Interviewer: The target is a MarR family DNA-binding transcriptional regulator from Actinomycetota, possibly a single domain of it: MGTSEERELVGQWRELMTCYNKVACDLDRELQDQHGLGLSEFEALDRLIESGQEKLRMHELAEGMYLSQSAFSRTVARLERAGLVGRSMCMDDRRAMFVKPTDDGRARHAEARDTHRKVLGHHLG

The starting antibody Fv, numbered sequentially along each chain, is: VH: QVQLVQSGAEVKKPGASVKVSCKASGYNFLKLHINWVRQAPGQGLEWMGDIDPGDGSTQYDKKFQGRVTMTRDTSISTAYMELSRLRSDDTAVYYCARESILGGWPVGMDVWGQGTTVTVSS VL: DIQMTQSPSFLSASVGDRVTITCRASYGIEIDLAWYQQKPEKAPKRLIYAASILDSGVPSRFSGSGSGTEFTLTISSLQPEDFATYYCQQFDGLSWTFGQGTKLEIK

Designer: None of these binders has been made or assayed, so every structure and outcome is a prediction.

Interviewer: With H: and L: marking the binder's heavy and light chains, and target residues unprefixed, would H:G103N be a step backward?

Designer: Yes, predicted binding worsens. H:Gly103, in CDR-H3, only grazes Met58 and His59. With asparagine there, the binder has no reliably modelled position on the target, so no new contacts explain the loss. The starting design remains the current lead.

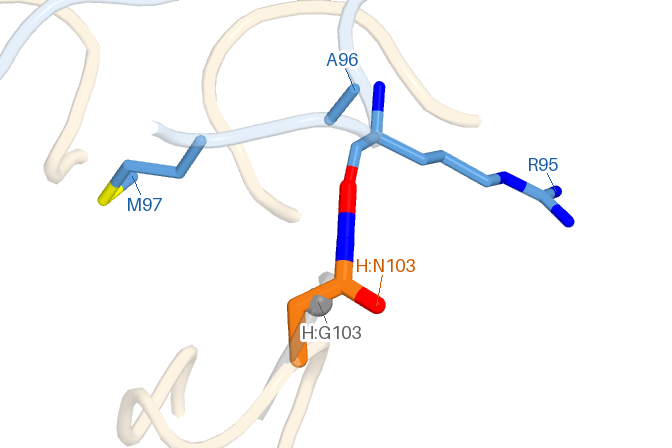
H:G103N near Arg95, Ala96 and Met97, with the old side chain gray, the new one orange and target residues blue. Each close-up shows one of several predicted models, with close polar atoms joined by dashes; some don't hold up in repeat predictions, and the text doesn't count them.

Interviewer: Identify the impact of L:D32M on binding strength.

Designer: Predicted strength decreases. L:Asp32 in CDR-L1 forms a salt bridge with Arg87. Methionine is uncharged and cannot replace that pairing, which probably accounts for the drop, although the mutant's placement is uncertain. The aspartate stays.

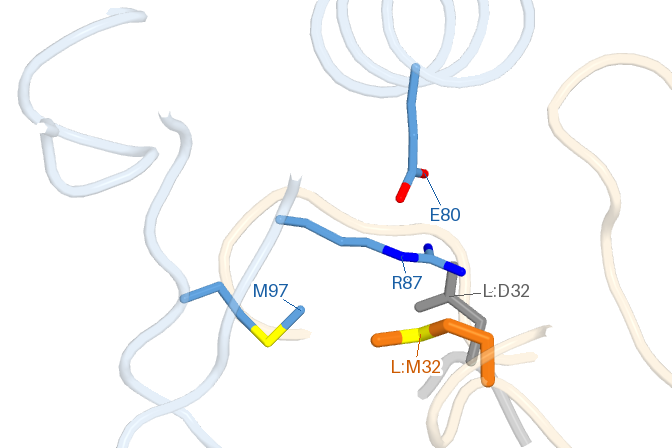
L:D32M with target residues Glu80, Arg87 and Met97.

Interviewer: How does the H:G103E mutant compare with the current lead in affinity?

Designer: It is predicted to outperform it by a wide margin. Where glycine hardly reached the target, H:Glu103 forms a salt bridge with Arg57, hydrogen-bonds to His59 and lies against His59, Ala96 and Met97. Elsewhere, L:Ile53 loses its contact with Arg95. Glutamate seems to supply both the reach and the negative charge that asparagine lacks. This mutant becomes the current lead.

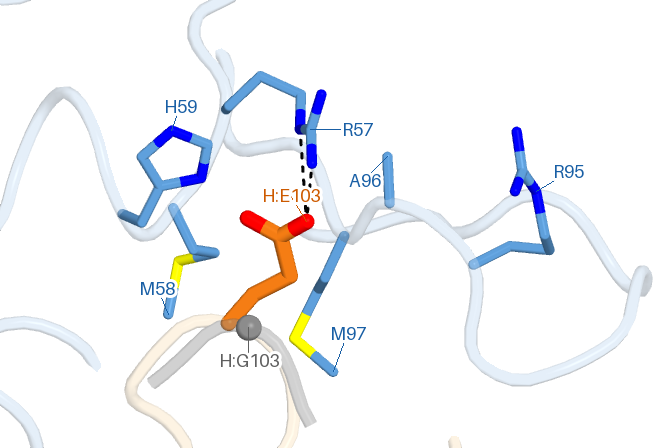
H:G103E among target residues Arg57, His59, Ala96 and Met97.

Interviewer: Tighter or looser binding after H:E103I?

Designer: Much looser, as modelled, and no dependable bound structure emerges. Isoleucine offers a hydrocarbon surface but can neither pair with Arg57 nor hydrogen-bond to His59 through its side chain. Filling the space is apparently not enough, and the glutamate is kept.

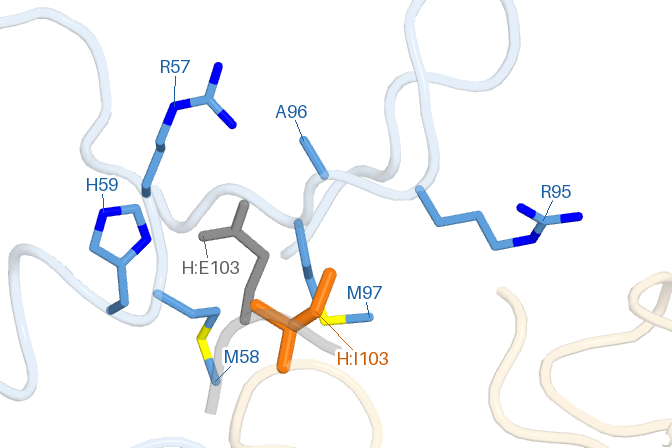
H:E103I with Arg57, His59, Ala96 and Met97 of the target.

Interviewer: Would H:P106T set the binder back?

Designer: Yes, computed binding worsens. H:Pro106 in CDR-H3 only brushes Gln69 and Ser73, whereas threonine hydrogen-bonds to Ser73 through both backbone and side chain. But the binder shifts: H:His33 gains hydrogen bonds to Ser70 and Arg74, while H:Leu102 leaves Met89 and H:Glu103 loses its packing against His59 and Ala96. Proline may hold the loop in a shape worth more than the added bonds, and it stays.

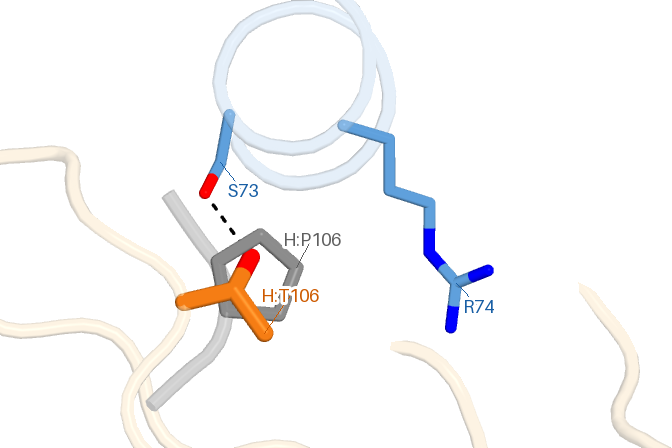
H:P106T near Ser73 and Arg74, with the old binder laid onto the new pose.

Interviewer: What do L:E30I and L:F91D together do to binding strength?

Designer: It falls sharply in the prediction, and neither is kept. L:Glu30 sits close to the like-charged Glu80, and L:Phe91 in CDR-L3 rests against Ser73. Removing the repulsion might help, while trading an aromatic ring for a charge might hurt. With two mutations and no trustworthy complex, their effects cannot be separated.

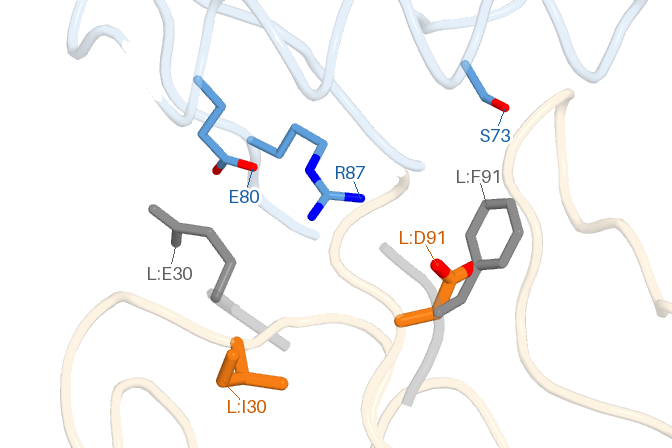
L:E30I and L:F91D with target residues Ser73, Glu80 and Arg87.

Interviewer: How does a mutant with H:Q59N and L:G93Q measure up to the current lead?

Designer: Its predicted affinity falls far short, so the lead stands. H:Gln59 in CDR-H2 has no consistent target contact in the current lead, while the backbone of L:Gly93 hydrogen-bonds to Ser73 and to the backbone of Arg74. A side chain could disturb that close approach, but the mutant's docking is unresolved and neither mutation is isolated.

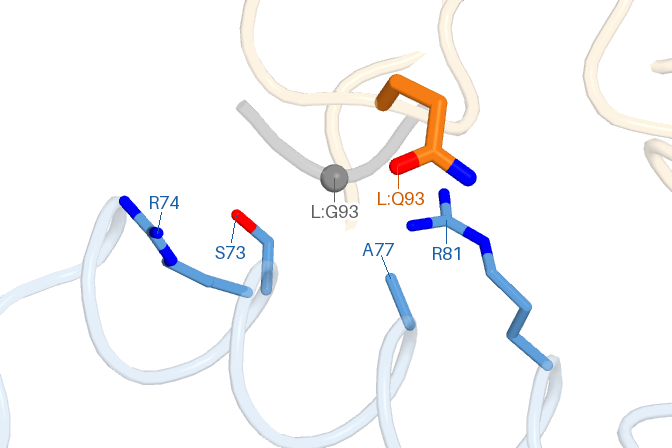
L:G93Q near Ser73, Arg74, Ala77 and Arg81, with the mutant laid onto the earlier design's pose.

Interviewer: Tighter or looser with H:E103Y and L:G93S?

Designer: Far looser by prediction, with no credible bound arrangement. Tyrosine puts a bulky neutral ring where glutamate paired with Arg57, and serine adds a side chain where glycine approached Ser73 and Arg74. Either could be responsible, and both are dropped.

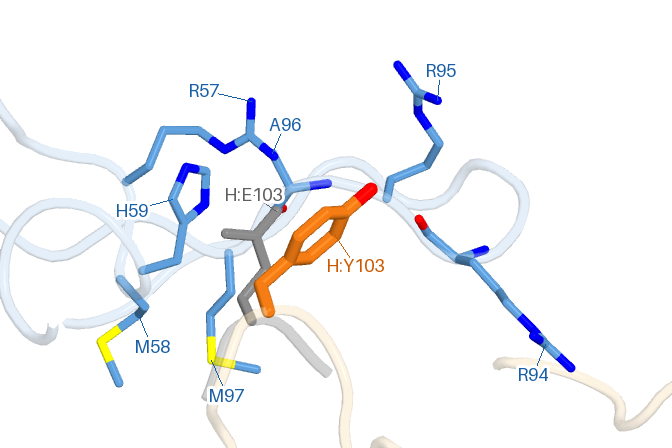
H:E103Y near Arg57, His59 and Met97, with the mutant superimposed on the earlier design's pose.

Interviewer: Is H:W105V a step backward?

Designer: Yes, a large one for modelled binding. H:Trp105 in CDR-H3 spreads across Met58, Ser73, Val76, Ala77, Arg87 and Met97, linking helix and strand surfaces of the target. Valine is presumably too small to span them, and the mutant cannot be placed with confidence. Tryptophan remains.

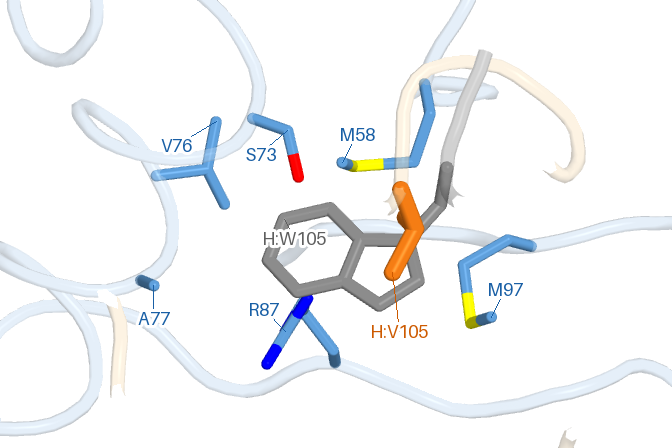
H:W105V among target residues Met58, Ser73, Val76, Ala77, Arg87 and Met97.

Interviewer: Identify the effect of H:I101V.

Designer: Predicted binding strength is essentially unaffected. H:Ile101 in CDR-H3 leans on Gln69, which the shorter valine scarcely reaches. That bit of packing seems to cost little when lost, and the current lead is unchanged.

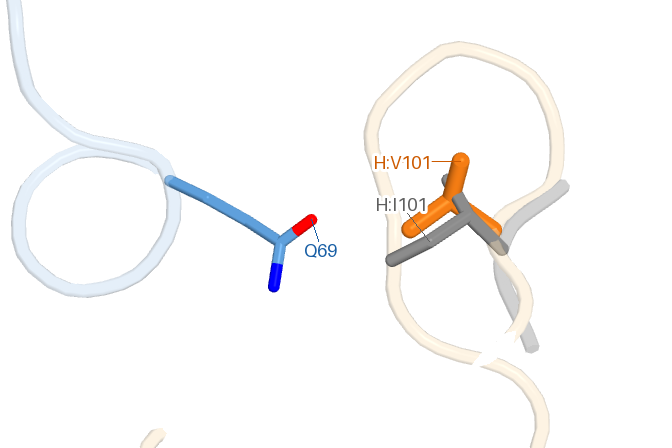
H:I101V beside the target's Gln69.

Interviewer: Where does L:L94S stand against the current lead?

Designer: It matches it closely in expected affinity. Serine at this CDR-L3 position still touches Arg74, as leucine does. Meanwhile L:Ile53 regains Arg95 and H:Glu103 loses Ala96. A large hydrophobic side chain looks unnecessary here, but with no clear gain the leucine stays.

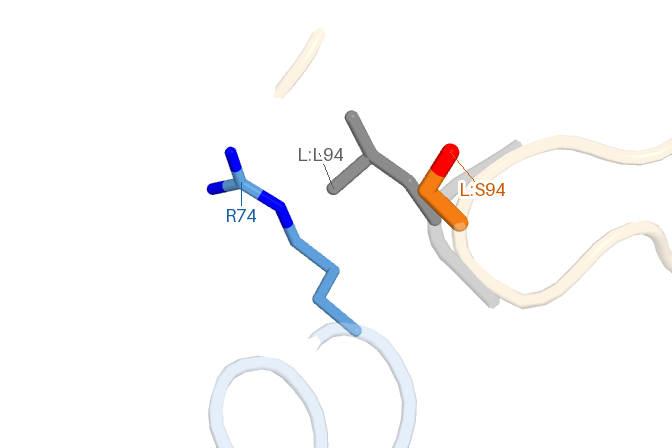
L:L94S beside the target's Arg74.

Interviewer: Tighter or looser after L:I29N?

Designer: Tighter, as computed. L:Ile29 in CDR-L1 only skims Arg87. Asparagine hydrogen-bonds to Glu80 and sits against both Glu80 and Arg87, so an amide appears to suit this charged patch better. H:Leu102 also picks up Met97, H:Trp105 picks up Phe72 and L:Ile31 picks up Arg87, although H:Trp105 loses Ala77 and L:Leu94 loses Arg74. This mutant is now the current lead.

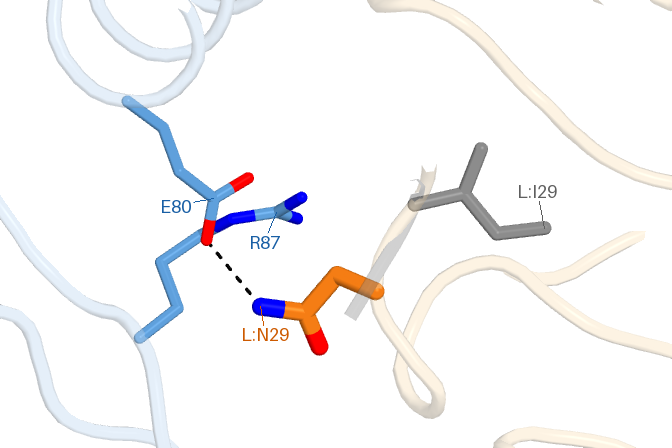
L:I29N with target residues Glu80 and Arg87.

Interviewer: Would H:I101L with H:G104S be a step backward?

Designer: No, a predicted step forward. In the current lead, H:Ile101 and H:Gly104 make only glancing contact with Gln69. Leucine settles against Gln69, serine meets His59, and H:His33 gains a contact with Gln69 too. CDR-H3 may fit these helical residues more snugly, though neither mutation can take the credit alone. Both are carried forward.

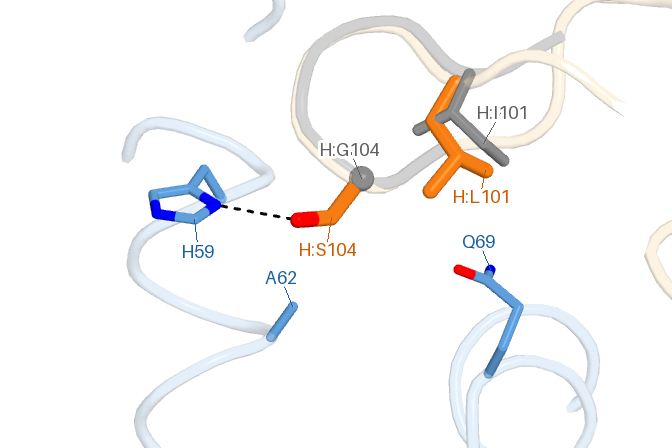
H:G104S and H:I101L with target residues His59, Ala62 and Gln69.

Interviewer: What is the impact of H:L101T plus L:I31Y?

Designer: Modelled binding strength stays about the same. Threonine nearly loses touch with Gln69. Tyrosine in CDR-L1 keeps isoleucine's contacts along the strand at Arg87, Ser88 and Met89 but gives up Met97, and H:Trp105 loses Phe72. The contacts do not explain why these losses cost so little. The current lead holds.

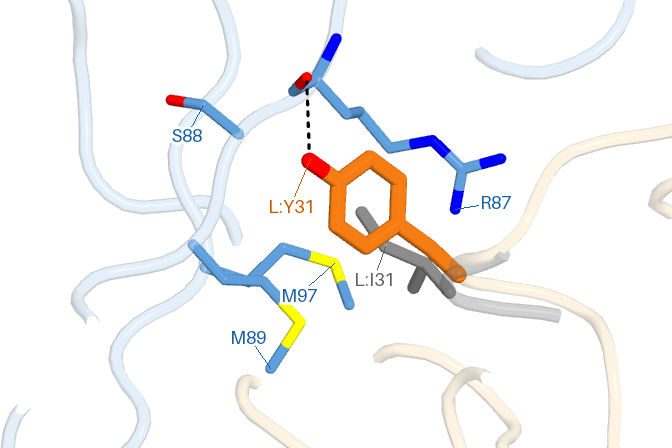
L:I31Y with target residues Arg87, Ser88, Met89 and Met97.

Interviewer: How does the mutant with L:N29Q and L:D32E compare in affinity?

Designer: It is predicted to fall far short of the current lead. L:Gln29 keeps the hydrogen bond to Glu80 but no longer lies against Arg87. L:Glu32 keeps the salt bridge to Arg87 and sheds aspartate's close approach to the like-charged Glu80, while L:Tyr49 gains a hydrogen bond to Arg95. Those contacts hardly explain so large a drop. Each side chain is one methylene longer, which might strain the fit. Neither mutation is kept.

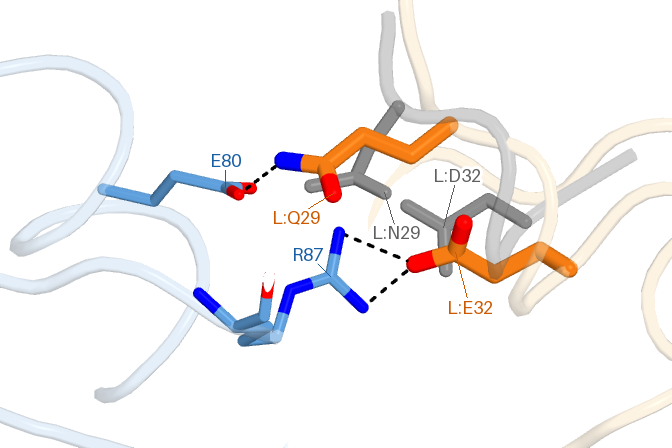
L:N29Q and L:D32E beside the target's Glu80 and Arg87.

Interviewer: Tighter or looser with L:D32Q?

Designer: Much looser in the prediction, and the bound geometry is uncertain. Neutral glutamine would relieve the repulsion with Glu80 but forfeit the salt bridge to Arg87. Together with the methionine result, this suggests that the bridge matters more. Aspartate stays.

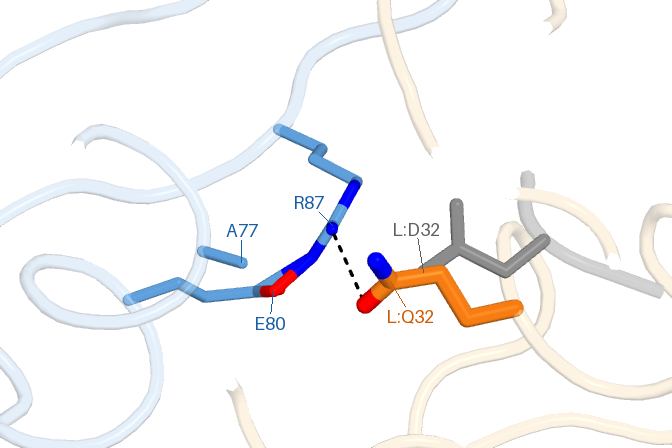
L:D32Q with target residues Ala77, Glu80 and Arg87.

Interviewer: Which design ranks best overall?

Designer: The one carrying H:I101L, H:G103E, H:G104S and L:I29N. It has a confidently modelled interface and is predicted to bind far better than the start: VH: QVQLVQSGAEVKKPGASVKVSCKASGYNFLKLHINWVRQAPGQGLEWMGDIDPGDGSTQYDKKFQGRVTMTRDTSISTAYMELSRLRSDDTAVYYCARESLLESWPVGMDVWGQGTTVTVSS VL: DIQMTQSPSFLSASVGDRVTITCRASYGNEIDLAWYQQKPEKAPKRLIYAASILDSGVPSRFSGSGSGTEFTLTISSLQPEDFATYYCQQFDGLSWTFGQGTKLEIK

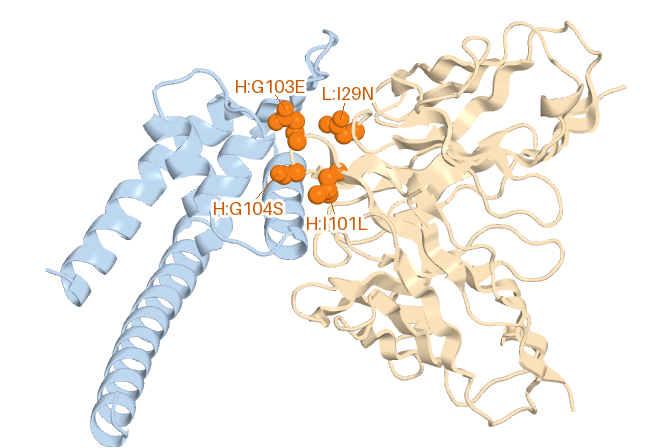
The whole final complex, with the target pale blue, the binder pale orange and side chains that differ from the start as orange spheres.

Interviewer: What does this target want from a binder?

Designer: In CDR-H3, the predictions favor a long acidic side chain, H:Glu103, reaching Arg57 and His59, and a broad aromatic one, H:Trp105, covering the patch around Val76 and Met97. They favor H:Leu101 and H:Ser104 as a pair, against Gln69 and His59, and prefer H:Pro106 to threonine. On the light chain, they favor short polar residues facing Glu80 and Arg87: the amide of L:Asn29 and the carboxylate of L:Asp32. L:Gly93 looks worth keeping for its backbone hydrogen bonds, although it changes only alongside other mutations.

Positions H:101, L:31 and L:94 appear to allow some variety. The predictions argue against neutralizing H:Glu103 or L:Asp32, shrinking H:Trp105, or lengthening L:Asn29 and L:Asp32 together. They also caution against judging a mutation by its added hydrogen bonds when the surrounding packing is lost.